Designing a minibinder against the loops of a flavoredoxin

A surface made of loops poses an awkward chemical problem. Exposed backbone groups need hydrogen-bond partners if they are to give up their water, while small side chains offer little to grip. Such is the site considered here, on a flavoredoxin from unclassified Actinomycetota. All structures and outcomes below are computed, and none has been tested by experiment.

Target sequence: MKIERKPSTALLPAPVVLLSVAGLDKDKSNIITLAWAGTVCSDPPMLSVAIRPTRHSHRLVDAAREFVVNVPRADQLTEVDLAGVWSGAEHDKFAELGFTATPASRVAAPLIEECPINIECVVRHQLALGAHDLYLAEIVAVQYDEDVLDARGRVQTRELAPVAYMEGEYWSLGRRIGIYGGAAKASGRR

Starting binder, 63 residues: MSSRWRDFARRVLHRLAARAARESGLDPDSDDVRARIAEGVDDELDHMDEDEIKRKLRELGNI

Predicted structure:
């Protein structure tokens, strides 16, 4: 039996990311937690982020047209939550959350050094949707902590510990339950 | 070290100079303006060590 609900944002789970962006005028570089983010293209490599126009970081992204998407670890949950709750207009989030701003390789926004993955992005398109603006950004560089790569440079997904968001809750991942294409191979079904 | 911080500071200073040029009615994407910005940024950075670059970036609010 199905229960119909009003139209709502029911695509769960969402990945939790920290967006860092260069400051503007008197405003320092800032961090904002986003869950409405996703990979949208492989070639060119692109991602999307949705940001409310009322958020401090929206003005900074509009001015800079560049940002870094940092993938946090689950053990950074306190910092993740506070970066989402606080306004950069009232908090210096790098300093107050103990994050280290380090140079990006291709953009003028800082990396969050403590995050295992940093994705350097340039805005290519922006769409006003209503309560959110959607930014479509080309990925121009990716940085990995060396600890999450194996000797051949492949990502060791067990070392990442990412955070998911559902219904006001943060979730860690459980165990890996399969590999892409594994079911087709095991069943002989192509 | 100094290469990563210097390159980053160059991007930050170039962006700020481009914004200032636009606000002054210049086209920061024109070859002439772009070249003048690059020269001015390089001149400023050429005499800084890493600590001076980091201090400049903190003064500008970028770190």
């Amino acid at each position: 039996m199905k229960i119909e609900r009003k139209p709502s944002t029911a695509l769960l789970p969402a990945p939790v990311v920290l967006l860092s962006v260069a400051g503007l005028d008197k405003d320092k570089s800032n961090i904002i937690t986003l869950a409405w983010a996703g990979t949208v293209c492989s070639d060119p490599p692109m991602l999307s982020v949705a940001i409310r126009p009322t958020r401090h970081s929206h003005r900074l992204v509009d001015a800079a047209r560049e940002f870094v998407v940092n993938v946090p670890r689950a053990d950074q949950l306190t910092e993740v939550d506070l970066a989402g709750v606080w306004s950069g207009a009232e908090h210096d989030k790098f300093a107050e959350l103990g994050f280290t701003a380090t140079p990006a390789s291709r953009v003028a926004a800082p990396l969050i050094e403590e995050c295992p993955i940093n994705i350097e992005c340039v805005v290519r398109h922006q769409l006003a949707l209503g309560a959110h603006d959607l930014y479509l950004a080309e990925i121009v560089a990716v940085q990995y902590d060396e600890d999450v790569l194996d000797a051949r440079g492949r990502v060791q997904t067990r070392e990442l510990a990412p955070v998911a968001y559902m219904e006001g809750e943060y979730w860690s991942l459980g165990r890996r339950i399969g590999i892409y294409g594994g079911a087709a191979k095991a069943s002989g079904r192509r | 070290m100094s290469s990563r911080w210097r390159d980053f500071a160059r991007r930050v200073l170039h962006r700020l100079a481009a914004r200032a040029a636009r606000e002054s009615g210049l086209d920061p994407d024109s070859d002439d303006v772009r070249a003048r910005i690059a020269e001015g940024v390089d001149d400023e950075l050429d005499h800084m060590d890493e600590d001076e670059i980091k201090r400049k970036l903190r003064e500008l609010g970028n770190i």

The binder lays its first helix along the target loop from P103 to P110, and its C-terminal tail reaches target S29 and A101. Each variant is compared with the parent, the best design up to that point.

1. Q: What happens with W5S and V12M, two mutations in the binder's first helix? W5 rests on target P103, and V12 on target A108. A: The variant is far less likely to bind, by the model, and finds no reliable pose. Losing the ring against proline or lengthening residue 12 could each be responsible. The starting design remains the parent.

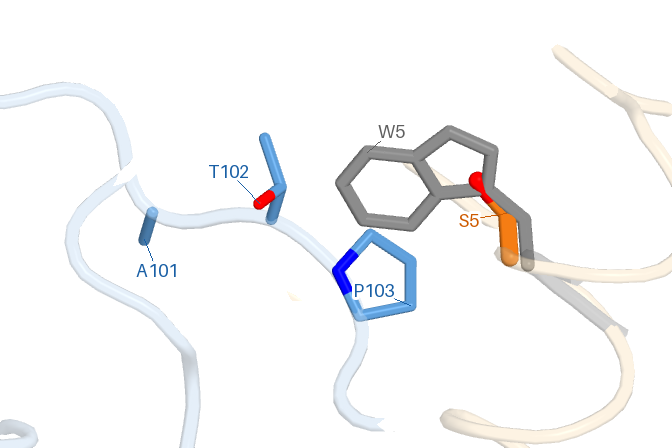
W5S near target A101, T102 and P103, overlaid on the parent's pose, with the old side chain gray, the new one orange and the target blue. Throughout, dashed lines are the polar contacts of just the one model drawn; the discussion ignores those that don't recur across predictions.

2. Q: How does R4M fare? Binder R4 lies against target P103 and hydrogen-bonds to its backbone. A: Predicted binding is reduced, and the binder's placement becomes uncertain. Methionine keeps a long nonpolar chain but lacks arginine's hydrogen-bond donors, which may explain the loss.

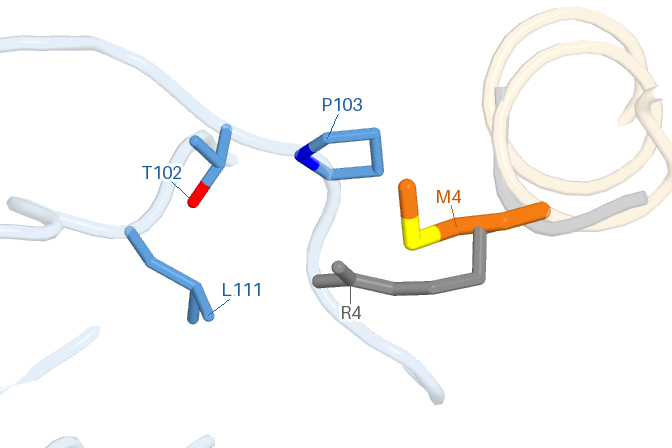
R4M beside target T102, P103 and L111.

3. Q: What does G61D do in the tail? Binder G61 hydrogen-bonds to target S29 through its backbone. A: It is predicted to destabilize the complex, leaving no dependable pose. Glycine's conformational freedom may help the tail line up with S29.

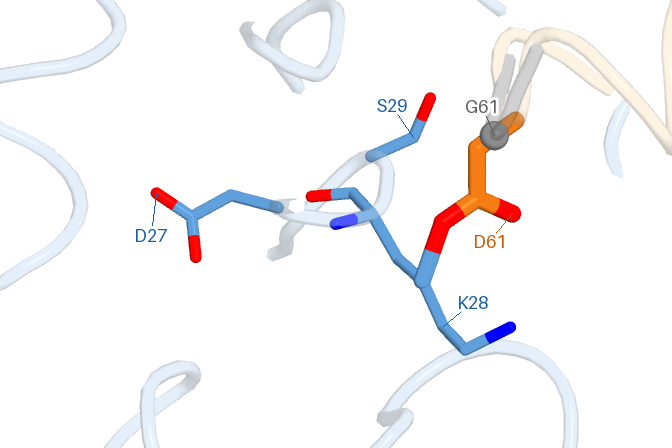
G61D with target D27, K28 and S29.

4. Q: What about F8W with N62D? Binder F8 sits among target P103, A108, A109 and P110, while the backbone of tail residue N62 hydrogen-bonds to target S29. A: The modelled interface deteriorates sharply, with no trustworthy arrangement. This variant alone cannot separate the larger ring from the new negative charge.

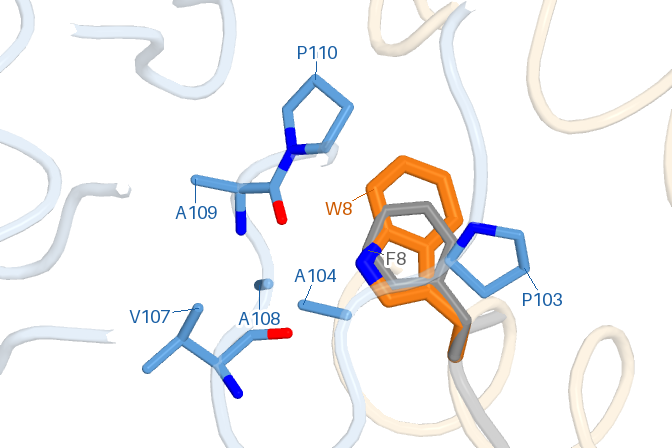
F8W overlaid on the parent's pose, among target P103, A104 and V107 to P110.

5. Q: And F8W with M1V? Binder F8 occupies the same proline and alanine patch, and M1, at the N-terminus, has no lasting target contact. A: Predicted binding is improved, and this becomes the parent. W8 keeps the old contacts, adds target A104 and hydrogen-bonds to the backbone of target V107 and A108, although binder R11 loses its bond to V107. Tryptophan offers both a broad face and an NH donor. Since V1 also makes no steady contact, F8W is the likelier cause, though it is not isolated. That casts suspicion on N62D in variant 4.

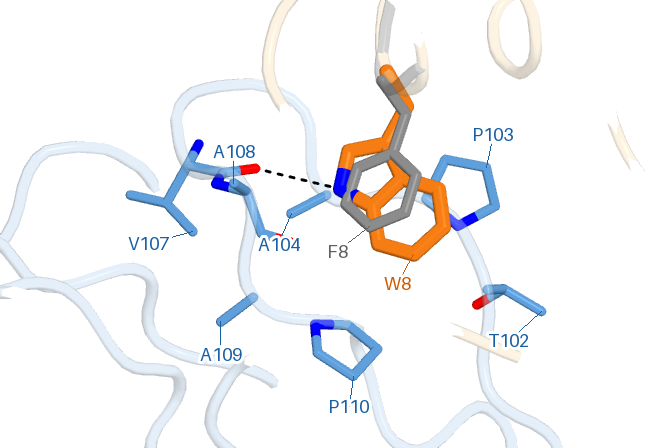
F8W against target T102 to A104 and V107 to P110.

6. Q: What is the effect of V12A? The binder's valine touches target A108. A: The variant is far inferior by the score and cannot be placed with confidence. Alanine is probably too short to cover the small target side chain opposite it.

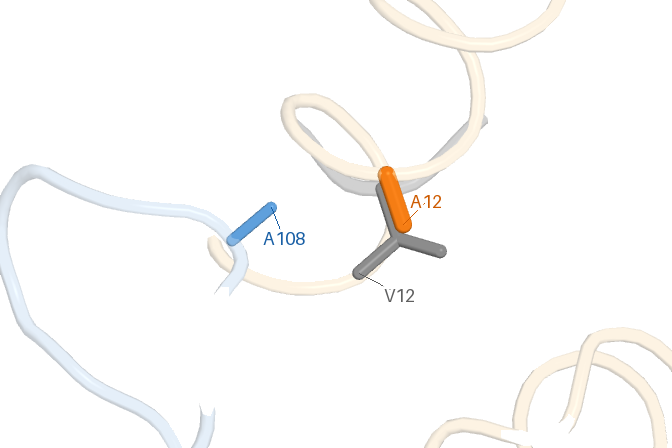
V12A opposite target A108.

7. Q: What comes of N62Q? In the current parent, binder N62 only grazes target A22, S29, A101, A108 and P110. A: The modelled interface improves greatly, and Q62 is carried forward. It contacts target G23 and hydrogen-bonds to that residue's backbone, while its own backbone bonds to target S29. The extra methylene plausibly brings the amide within reach. The helix contacts shift too: binder W5 gains target T102 and binder R11 gains A108, but W8 loses its bond to A108, and R11 its bond to A104 and its packing against S105.

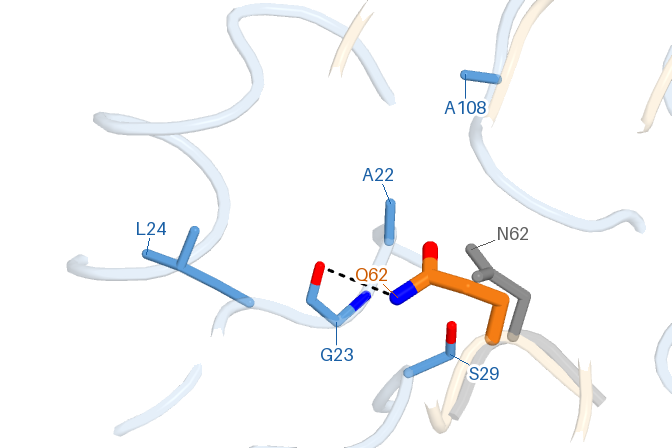
N62Q near target A22, G23, L24, S29 and A108.

8. Q: How does R15L compare? In this parent, helix residue R15 forms a salt bridge with target E66, hydrogen-bonds to the backbone of target A64 and lies against E66 and A108. A: The mutation is predicted to stabilize the complex and joins the parent. L15 nestles against target A64 and A108, binder L16 meets target L24, and W8 regains its bond to A108. Binder W5 leaves T102, and G61 loses one bond to S29. Covering two alanines with leucine seems worth more than a salt bridge that must compete with water.

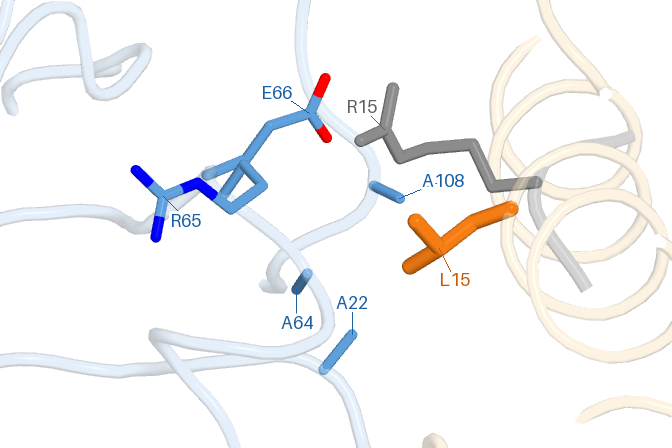
R15L with target A22, A64, R65, E66 and A108.

9. Q: What does V12W bring? Binder V12 still touches only target A108. A: The variant is less likely to bind, by the model. Yet W12 keeps A108, reaches target L24 and hydrogen-bonds to the backbone of target G23, and binder R19, G61 and Q62 also gain interactions. The contacts do not explain the decline.

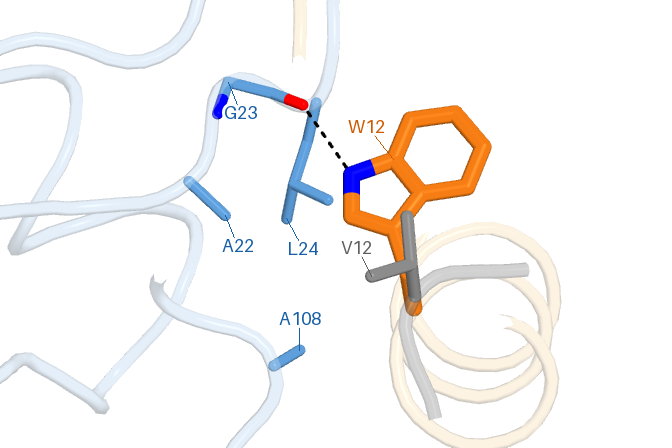
W12 from V12W, with target A22, G23, L24 and A108.

10. Q: Where does R4H lead? By now, binder R4 simply rests against target P103. A: Predicted binding is reduced, although H4 touches the same proline. The contacts give no clear reason, but both methionine and histidine lack arginine's long reach combined with a dependable positive charge.

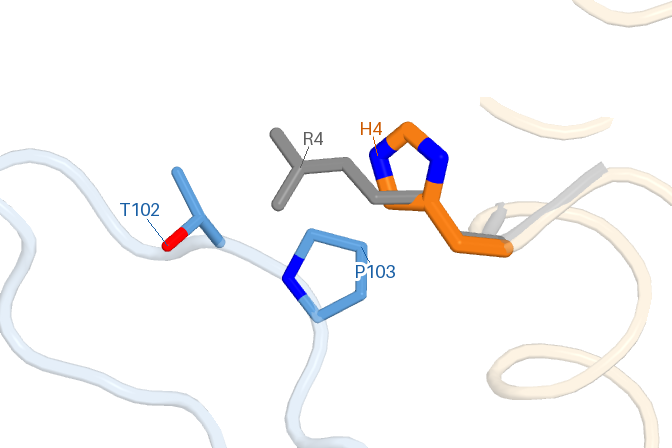
R4H next to target T102 and P103.

11. Q: What follows from R19V with G61L? Helix residue R19 leans on target L24, and tail residue G61 shares a backbone hydrogen bond with target S29. A: The pair is inferior by the score. V19 retains L24, while L61 keeps the S29 bond, adds another and touches target A22. Binder R11 regains target A104 and S105. However, W8 picks up target T102 while losing A104, A109 and its bond to V107. That reseating may be the cost, but neither mutation can be singled out.

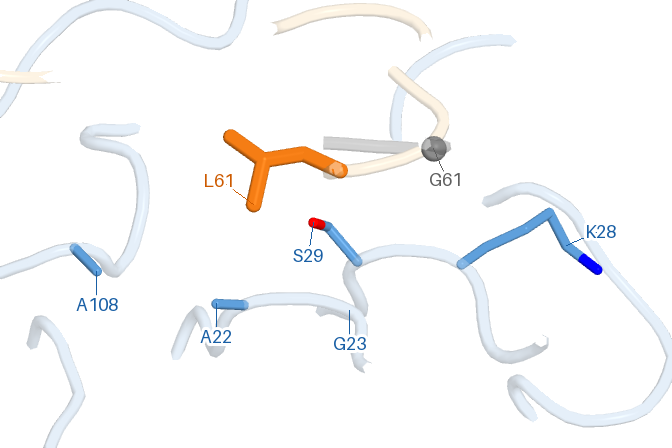
G61L among target A22, G23, K28, S29 and A108.

12. Q: How do W5E and G61T fare together? Binder W5 covers target P103, and G61 pairs with the backbone of target S29. A: They are predicted to destabilize the complex severely, and no convincing pose emerges. Glutamate is a poor chemical match for proline, and branched threonine may restrict the tail. Either could contribute.

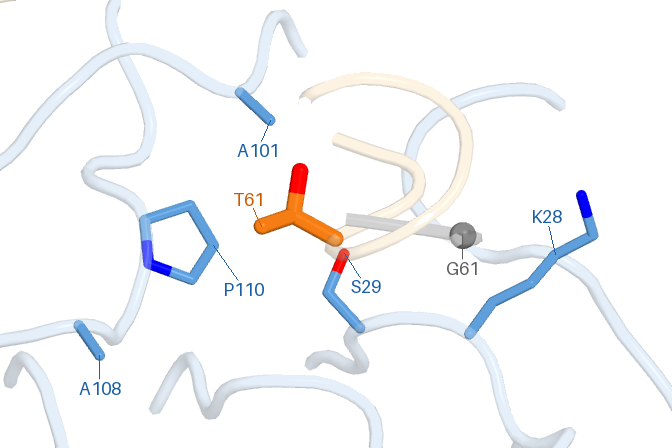
G61T overlaid on the parent's pose, near target K28, S29, A101, A108 and P110.

13. Q: What does V12I change? It adds one carbon to the binder side chain touching target A108. A: The modelled interface deteriorates. I12 keeps A108 and binder R19 gains target A63, but W8 trades target A104, A109 and its bond to V107 for A101 and T102. The shift resembles variant 11, suggesting that even a little extra bulk here can unseat the neighboring ring.

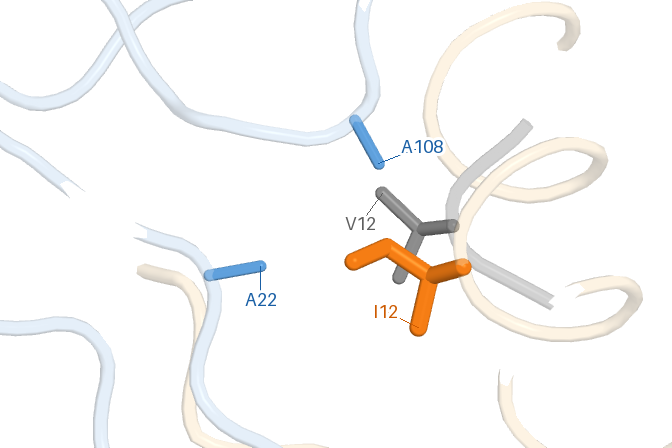
V12I facing target A22 and A108.

14. Q: What happens with W8I? Binder W8 contacts target P103, A104 and A108 to P110, and hydrogen-bonds to the backbone of V107 and A108. A: Predicted binding is greatly reduced, and the model settles on no reliable pose. Isoleucine has neither the flat face nor the donor, so hydrophobicity alone appears insufficient.

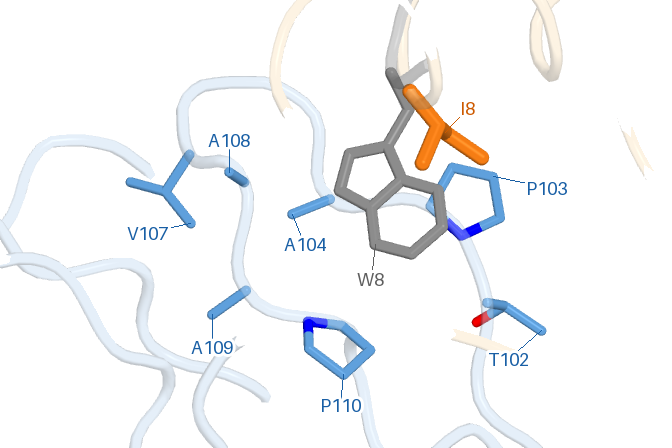
W8I overlaid on the parent's pose, with target T102 to A104 and V107 to P110.

15. Q: What is the effect of E23D? Binder E23, in the first helix, sits near the like charge of target D25. A: Predicted binding is essentially unchanged, and the parent keeps E23. Aspartate is shorter but still negative and still near D25, so any repulsion probably persists.

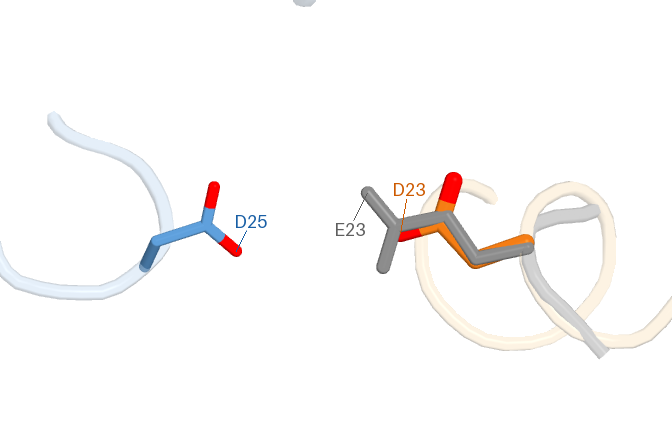
E23D close to target D25.

The best design overall is variant 8, carrying M1V, F8W, R15L and N62Q. It is far more likely to bind than the starting design, by the model, and its interface is predicted with confidence.

Final binder: VSSRWRDWARRVLHLLAARAARESGLDPDSDDVRARIAEGVDDELDHMDEDEIKRKLRELGQI

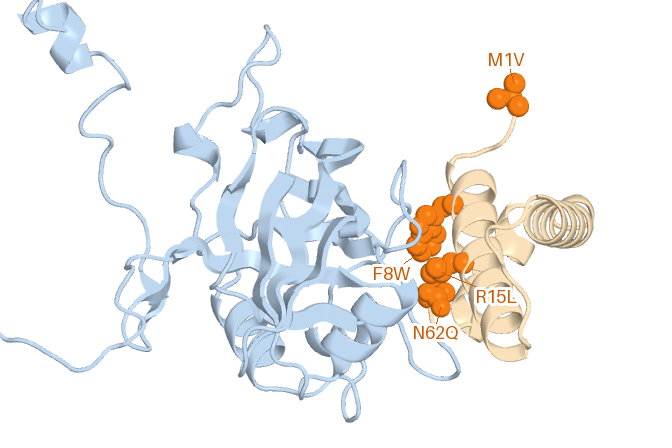
The final complex, with the target pale blue, the binder pale orange and side chains that differ from the start as orange spheres.

The predictions favor a binder that covers this target's prolines and alanines while hydrogen-bonding to its loop backbone. On the helix, that means tryptophan at position 8, valine at 12 and leucine at 15, all meeting target A108. Arginine is preferred at 4, and W5 beside it covers target P103, though W5 was only replaced alongside other mutations. Binder R11 bonds to the backbone of target S105, and L16 and R19 rest on target L24. In the tail, the predictions favor glycine at 61 and glutamine at 62, engaging target S29 and G23, with binder I63 against target A101. They disfavor a smaller or larger residue at 12, isoleucine in place of the ring at 8, aspartate at 61 and possibly 62, and added contacts that come at the expense of W8's fit.